# Design review: an antibody Fv against Ubiquitin-related modifier 1

Target, Ubiquitin-related modifier 1: MSDAAKGAAGPTIPITIEFTGGLELLFGNERKHKVSLPASMEDGNPTNIAYLLPYLVDNLMQDQRKEMFIMEDNVRPGILVLINDADWELEGEEKYELQAGDNIVFVSTLHGG

Starting Fv, numbered sequentially along each chain: VH: DVQLQESGPSLVKPSQTLSLTCSVTGDSVRYDLWSWIRKFPGNRLEYMGYVIGAGVTYYNPSLKSRISITRDTSKNQYYLDLNSVTTEDTATYYCANLNKNYWGQGTLVTVSA VL: DIVLTQSPATLSVTPGNSVSLSCRASQSIGGLLHWYQQKSHESPRLLIKAASERVSGIPSRFSGSGSGTDFTLSINSVETEDFGMYFCQQSFQKLPTFGGGTKLEIK

A model of the two together, with the target as the first chain:
Amino acid sequence: MSDAAKGAAGPTIPITIEFTGGLELLFGNERKHKVSLPASMEDGNPTNIAYLLPYLVDNLMQDQRKEMFIMEDNVRPGILVLINDADWELEGEEKYELQAGDNIVFVSTLHGG
Amino acid sequence: DVQLQESGPSLVKPSQTLSLTCSVTGDSVRYDLWSWIRKFPGNRLEYMGYVIGAGVTYYNPSLKSRISITRDTSKNQYYLDLNSVTTEDTATYYCANLNKNYWGQGTLVTVSA
Amino acid sequence: DIVLTQSPATLSVTPGNSVSLSCRASQSIGGLLHWYQQKSHESPRLLIKAASERVSGIPSRFSGSGSGTDFTLSINSVETEDFGMYFCQQSFQKLPTFGGGTKLEIK
Repeated sequence: MSDAAKGAAGPTIPITIEFTGGLELLFGNERKHKVSLPASMEDGNPTNIAYLLPYLVDNLMQDQRKEMFIMEDNVRPGILVLINDADWELEGEEKYELQAGDNIVFVSTLHGG
Repeated sequence: DVQLQESGPSLVKPSQTLSLTCSVTGDSVRYDLWSWIRKFPGNRLEYMGYVIGAGVTYYNPSLKSRISITRDTSKNQYYLDLNSVTTEDTATYYCANLNKNYWGQGTLVTVSA
Repeated sequence: DIVLTQSPATLSVTPGNSVSLSCRASQSIGGLLHWYQQKSHESPRLLIKAASERVSGIPSRFSGSGSGTDFTLSINSVETEDFGMYFCQQSFQKLPTFGGGTKLEIK
């Protein structure tokens, strides 16, 4: 049963987030996360990856070194973002509007340990 | 314990394809990021590229037209193919996983007529 | 590509003395700079990750500092087993790059 404690009620979209290449260490050492996001942002626009990034930091990230994932409101330049197995550069990058069932993968090289 | 072991020819003729295998034991090539790195005479290190478990690759732009990195999850191996080699490709080739700090022992490949 | 410039190219030191090795990045890389040692006939050995985090098992005489573009590896009281090549490596961009190396040799 979904948790309606996400603030204002409204339609949500379920998506899967994957972290690999060492990024999973920043997120509790868990590769795969299922999240439900609002279908629209507070400004009324459809929810996109630019909304997702701070959501991941605020709700899933357990490591305090945020710069290993986000810099200046976008992923660190060394992070590869895949939207359903396609490079996000082909899909509009952070402006990609999320769809129900999307699989978003973040890949980086980090020294784990 | 995890081991990475390079194998392949030590001598390749100019214009041929250099093909190397990395055999991985103790961890799975299905996950994480698996790399090839080479060290030239004179101690310069060059990152060549990687493959991630889904088969997605990233290549050093200087090599992009000549390089292919692939993997075989059933054999737990990943591979380097470098086409059209010249004497400038003479180097020690390492397979590595930088995130987990795994390095193979390296294999010297000489390109010579 | 981010160019990492290491200096000096060669550093001669008497065992027991301390040294500092420099790595300078062509643009800011935050703290995503790592230090390796490589001795003859060996694979690179990671010493310091994320600018200042000593890897488990690395002697405490090794330390790293810096952020942005300027990074330093310090070795207090150099021992004979410390001689060899030292490389920095950045993981800030998709293409990791290495510095040209500093050779640490006995004076």

All structures here are computed, and every outcome comes from comparing modelled interfaces rather than from measurement.

## Around target Leu80, Thr109 and Arg65

Trial 1 pairs heavy p.Tyr50Ser with light p.Glu53Pro. The tyrosine grazes target Leu80, and the glutamate forms a salt bridge with target Arg65. With these mutations, the binder is expected to bind about as tightly as the starting design, which remains the reference, meaning the best design so far. Neither new residue keeps a steady contact, while heavy Leu33 gains one with target Leu80. The salt bridge may be dispensable, or the new packing may offset its loss.

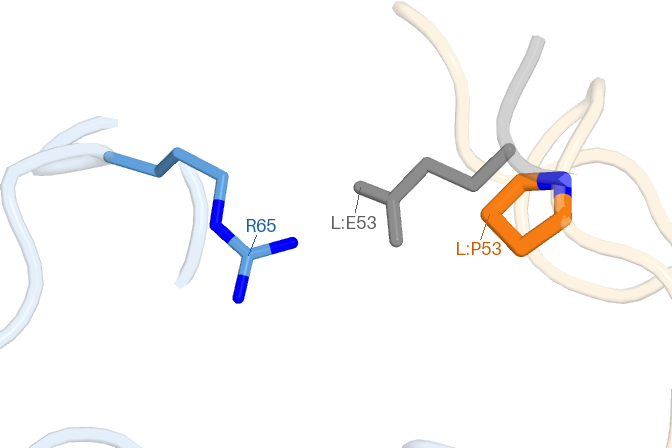
Light p.Glu53Pro beside target Arg65, with the old side chain gray, the new one orange and the target's residues blue. Throughout, dashed lines are the polar contacts of just the one model drawn; a bond that most other predictions lack is treated as absent in the text.

Trial 2 combines heavy p.Leu33Arg and light p.Ala50Phe. The leucine rests against target Thr109, and the alanine just reaches target Met68. In a word, the prediction is worse, and the reference stays. The mutant cannot be placed reliably on the target, so crowding by the larger side chains is only a guess.

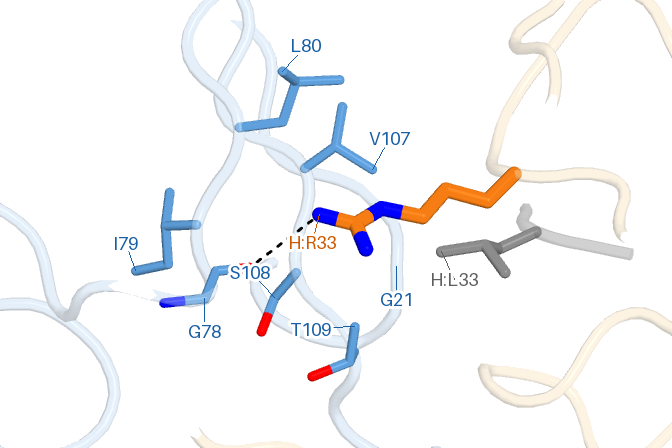
Heavy p.Leu33Arg with target residues including Leu80, Val107 and Thr109.

Trial 3 makes heavy p.Leu33Ala and heavy p.Tyr50Glu, replacing side chains that meet target Thr109 and brush target Leu80, respectively. Against the reference, the pair is predicted to make a poorer binder and is dropped. Neither replacement holds a contact, and light Lys49 loses its hydrogen bond to the backbone of target Gly112. Lost leucine packing or a charge near a nonpolar patch could be responsible.

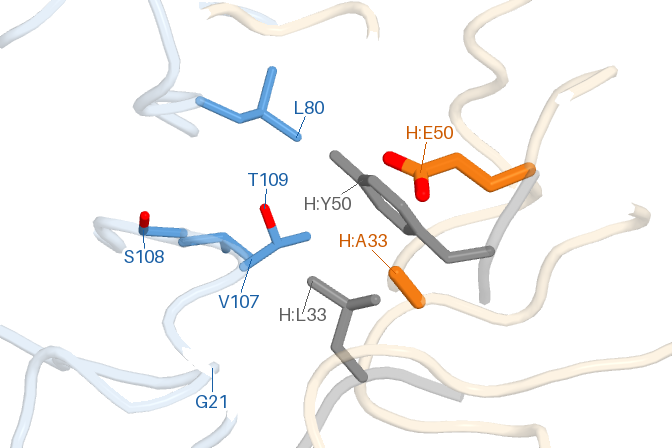
Heavy p.Leu33Ala and p.Tyr50Glu near target Leu80, Val107 and Thr109.

## The target's tail at His111

Trial 4 joins heavy p.Asp32Lys to light p.His34Tyr. The aspartate skims target Thr20, Gly21 and Gly22, and the histidine lies against target His111. Frankly, the modelled mutant looks like a step backward, and it is set aside. Its placement is too uncertain for contacts to explain why.

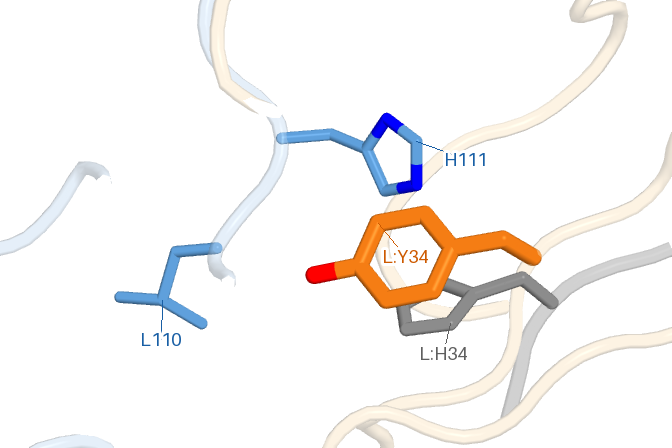
Light p.His34Tyr beside target Leu110 and His111.

Trial 5 repeats light p.His34Tyr, next to target His111, with light p.Leu32Val, where the leucine touches target Met68 and Arg76. The prediction classes this mutant as affinity-neutral, leaving the reference unchanged. The valine keeps only target Arg76, while the tyrosine covers target Leu110 and His111. Light Ser91 gains a hydrogen bond to target Thr109, but light Lys94 leaves target Gly78 and Leu80. The tyrosine apparently can fit, which suggests that trial 4 suffers from heavy p.Asp32Lys or from the combination.

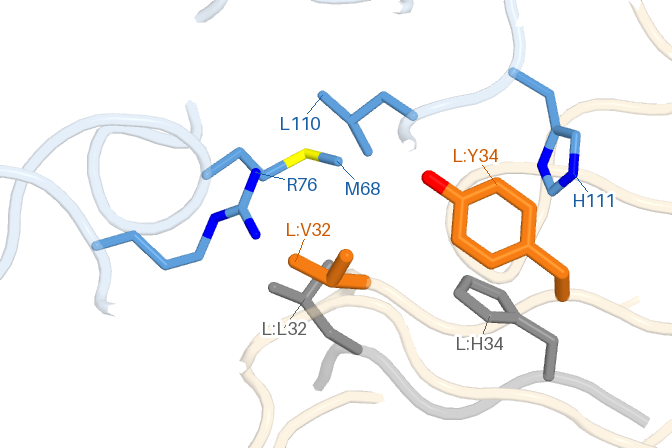
Light p.Leu32Val and p.His34Tyr with target Met68, Arg76, Leu110 and His111.

## From target Gly78 to Leu82

Trial 6 introduces heavy p.Tyr50Asn and heavy p.Val56Ile. The tyrosine lightly touches target Leu80, and the valine sits on target Leu82. Should both be adopted, the target is predicted to be held about equally tightly, so the reference stands. The isoleucine preserves the valine's contact, as suits a similar nonpolar side chain, and the asparagine finds no steady partner. Together with trial 1, this suggests that the ring of heavy Tyr50 contributes little.

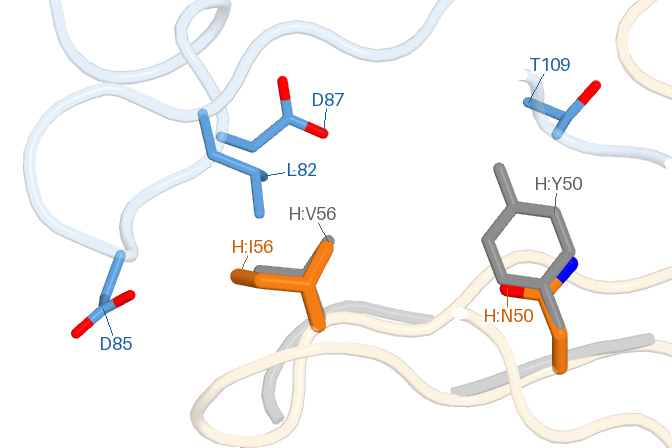
Heavy p.Val56Ile and p.Tyr50Asn, with the old binder laid onto the new pose, near target Leu82, Asp85, Asp87 and Thr109.

Trial 7 tests light p.Lys94Thr alone, where the lysine lies along target Gly78 and Leu80. With this mutation, the binder is expected to bind about as tightly, and the lysine stays. The threonine only brushes target Pro77, Gly78 and Ile79, so the longer side chain's packing seems nonessential.

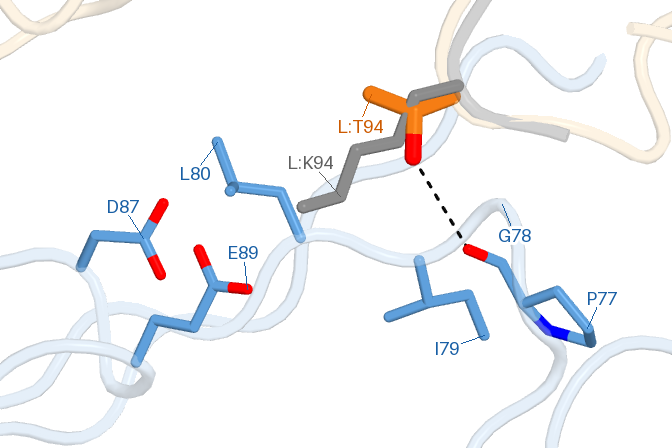
Light p.Lys94Thr with target residues including Pro77, Gly78, Ile79 and Leu80.

## Around target Glu67 and Arg31

Trial 8 makes light p.Gly30Val, at a glycine with no lasting target contact. The one-word prediction is better, and this design becomes the reference. The valine nestles against Glu67 in a target helix. It probably adds packing against the nonpolar stem of that glutamate, and replacing a flexible glycine may also steady the binder's loop.

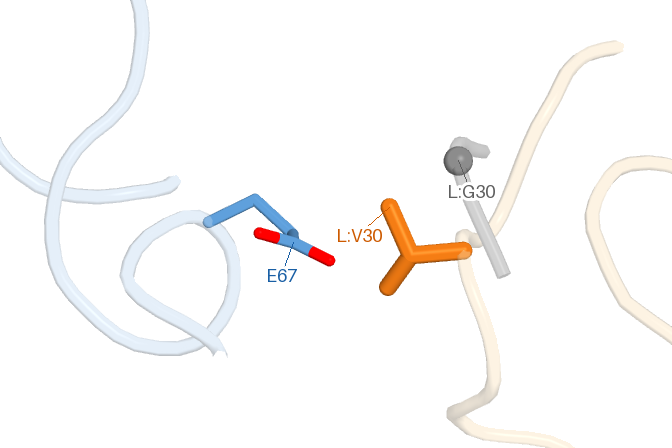
Light p.Gly30Val beside target Glu67.

Trial 9 makes light p.Gly31Leu, at the neighbouring glycine, which also lacks a steady contact. Against the reference, predicted binding is essentially unchanged, and the mutation is not kept. The leucine reaches target Arg65, but light Glu53 loses its salt bridge there, and light Tyr36 and Gln89 lose their hydrogen bonds to target His111. The gain and losses may cancel.

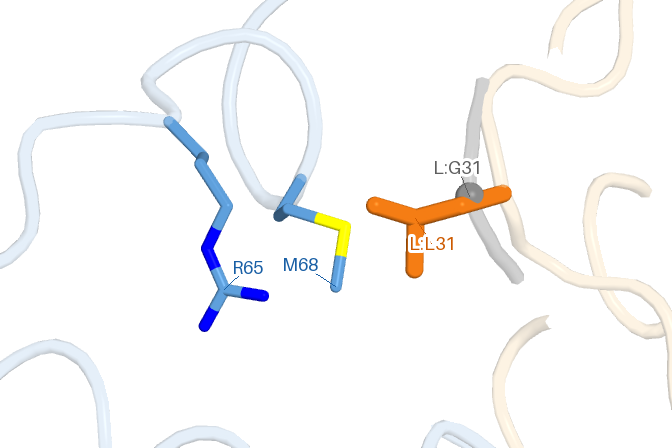
Light p.Gly31Leu with target Arg65 and Met68.

Trial 10 tests heavy p.Tyr31Trp, where the tyrosine now only grazes target Arg31. In the model, this mutant honestly looks like a wash, and the reference holds. The tryptophan makes no steady contact, so there is probably little lost and nothing gained.

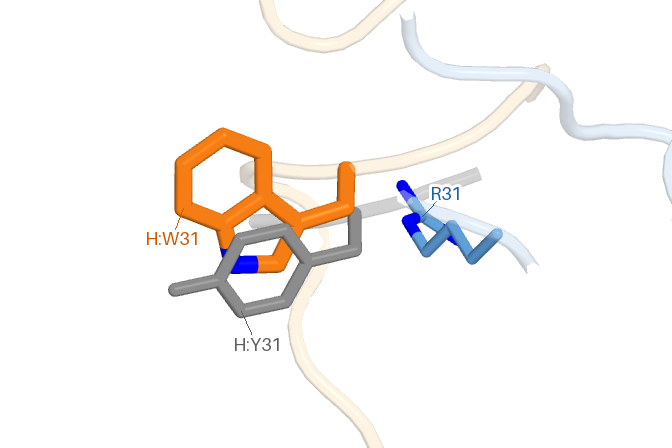
Heavy p.Tyr31Trp near target Arg31.

## From target Val107 to Thr109

Trial 11 combines heavy p.Asn101Asp and light p.Pro96Leu, replacing residues that have no stable hold on the target. The mutant's computed class is affinity-enhancing, and both mutations enter the reference. The aspartate still has no steady partner, and the leucine just reaches target Thr109. Heavy Val56 gains target Leu80, while light Tyr36 loses its hydrogen bond to target His111. These contacts do not clearly explain the gain, and neither mutation can take sole credit.

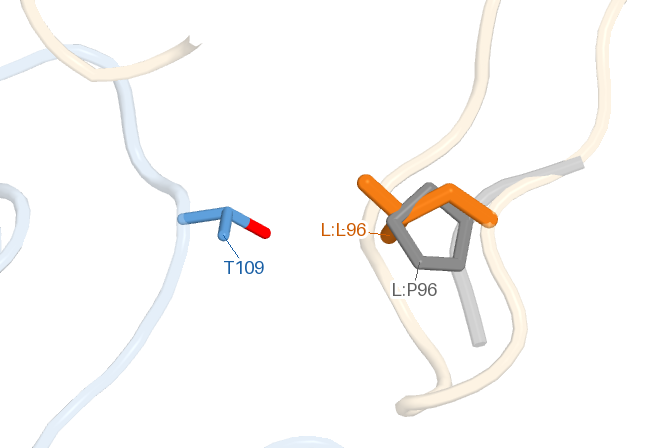
Light p.Pro96Leu beside target Thr109.

Trial 12 brings heavy p.Leu33Trp and light p.Leu96Tyr. The heavy-chain leucine now rests on target Val107, and the light-chain one skims target Thr109. Should these be adopted, the target is expected to be held far more weakly, so both are discarded. The tryptophan spans target Val107, Ser108 and Thr109, and the tyrosine also presses on that threonine. However, heavy Ala54 loses target Asp85, and heavy Asn99 loses its hydrogen bond to the backbone of target Ser108. Large rings converging here may wedge the surrounding interface out of position.

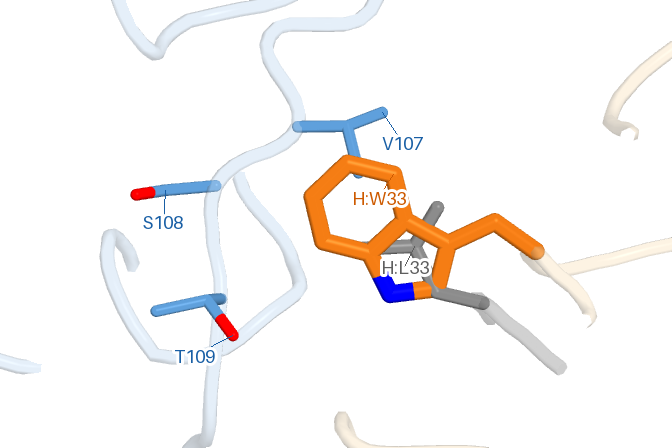
Heavy p.Leu33Trp with target Val107, Ser108 and Thr109.

Trial 13 pairs heavy p.Leu98Tyr with light p.Ser91Asp. The leucine's backbone hydrogen-bonds to target His111, and the serine's to target Arg76. The serine also sits against target Thr109 and hydrogen-bonds to its backbone. With this pair, the binder is expected to bind less tightly, and the reference stays. The tyrosine adds packing against target Thr109 and His111, plus a hydrogen bond to the latter. The aspartate keeps the serine's contacts except the bond to the threonine's backbone. Heavy Leu33, Tyr50 and Ile52 shift their contacts, and heavy Ala54 loses target Asp85. Burying a charge in place of a hydroxyl may cost more than the ring supplies, though the effects are not separated.

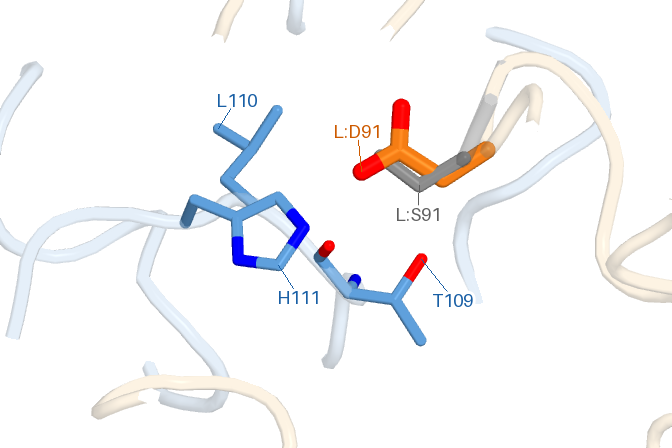
Light p.Ser91Asp with target Thr109, Leu110 and His111.

## The acidic stretch from target Asp85 to Glu89

Trial 14 makes heavy p.Ile52Phe and light p.Lys94Arg. The isoleucine touches target Leu80 and Leu82, and the lysine touches target Gly78. Summed up in a word, the prediction is neutral, and neither is retained. Those contacts persist, the phenylalanine adds target Val107, and the arginine forms salt bridges with target Asp87 and Glu89. Heavy Ala54 again loses target Asp85, which may offset the additions. Surface salt bridges also often yield little, because water competes for the charges.

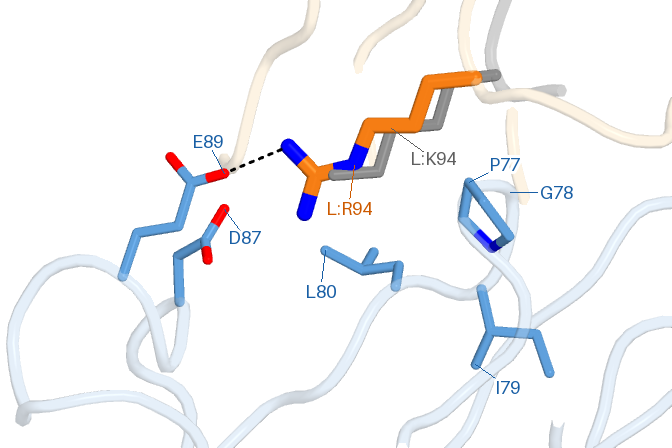
Light p.Lys94Arg with target residues including Gly78, Asp87 and Glu89.

Trial 15 introduces heavy p.Val29Ile and heavy p.Ala54Pro. The valine has no regular target contact, and the alanine meets target Asp85. Against the reference, the pair is predicted to make a better binder, and both carry forward. The isoleucine finds no steady partner, and the proline keeps the alanine's contact. Heavy Ile52 gains target Val107 as heavy Val56 loses target Leu80. Proline may stiffen its loop favourably, but isoleucine could equally help through packing within the binder.

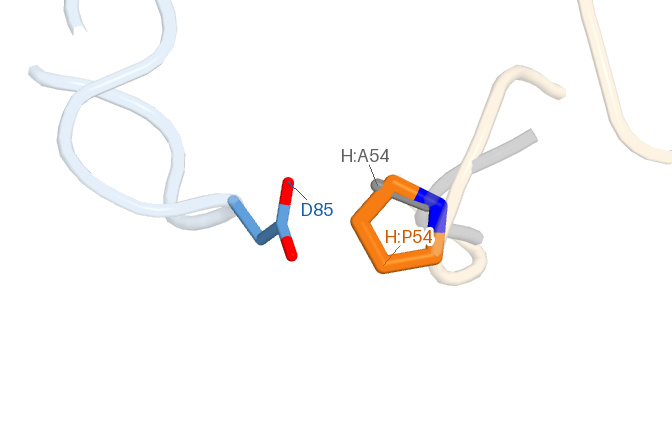
Heavy p.Ala54Pro beside target Asp85.

## The side chains of target Arg31 and Thr109

Trial 16 combines heavy p.Ile29Asp and light p.Leu96Gln. The isoleucine lacks a steady contact, and the leucine only grazes target Thr109. The modelled mutant frankly looks like an improvement and becomes the reference. The aspartate forms a salt bridge with target Arg31, the glutamine lies against target Thr109 and hydrogen-bonds to it, and heavy Val56 regains target Leu80. Better matching of polar partners is a plausible cause, with each mutation's share unknown.

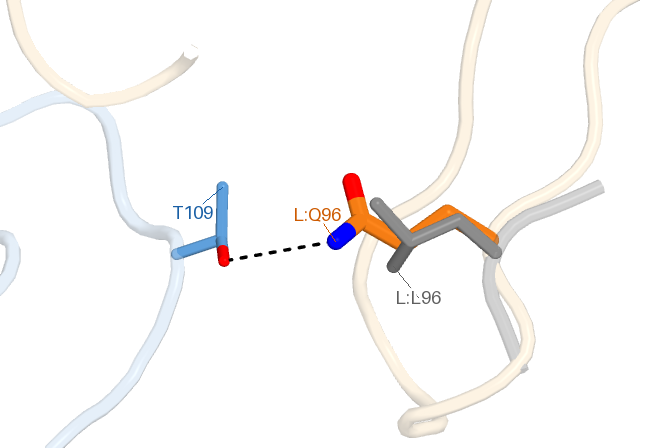
Light p.Leu96Gln beside target Thr109.

## The whole interface

The best design overall is the one from trial 16: VH: DVQLQESGPSLVKPSQTLSLTCSVTGDSDRYDLWSWIRKFPGNRLEYMGYVIGPGVTYYNPSLKSRISITRDTSKNQYYLDLNSVTTEDTATYYCANLNKDYWGQGTLVTVSA VL: DIVLTQSPATLSVTPGNSVSLSCRASQSIVGLLHWYQQKSHESPRLLIKAASERVSGIPSRFSGSGSGTDFTLSINSVETEDFGMYFCQQSFQKLQTFGGGTKLEIK

It carries heavy p.Val29Asp, p.Ala54Pro and p.Asn101Asp with light p.Gly30Val and p.Pro96Gln. Its interface is confidently modelled, and it is predicted to bind far better than the start.

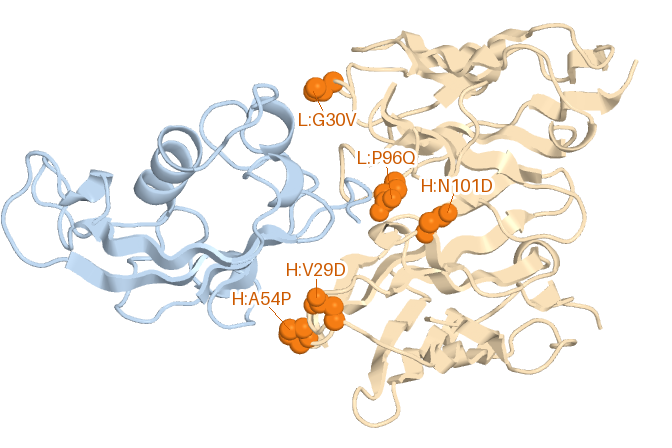
The final complex, with the target pale blue, the binder pale orange and side chains that differ from the start as orange spheres.

The predictions favor a binder that encloses the target's tail. Heavy Leu98 and Asn99 and light His34, Leu46, Lys49 and Gln89 surround target His111, while uncharged polar side chains, light Ser91 and Gln96, hydrogen-bond to target Thr109. Nonpolar heavy Leu33, Ile52 and Val56 cover target Leu80, Leu82 and Val107, and aromatic light Phe92 rests on target Met71, Arg76 and Pro77. Several of these, including heavy Asn99 and light Phe92, are never mutated, so their importance is inferred from contacts alone.

Around this core, the predictions favor a compact nonpolar side chain at light 30 facing target Glu67, the only gain traced to a single mutation. Aspartates at heavy 29 and 101, proline at heavy 54 and glutamine at light 96 have support only from paired mutations. Light 94 and, in some pairings, heavy 50 appear tolerant.

The predictions also favor keeping leucine at heavy 33, since every pair that replaces it fares worse. They argue against large rings converging on target Thr109 and, more tentatively, against new charges beside it. Extra contacts seem to offer little when they displace existing ones.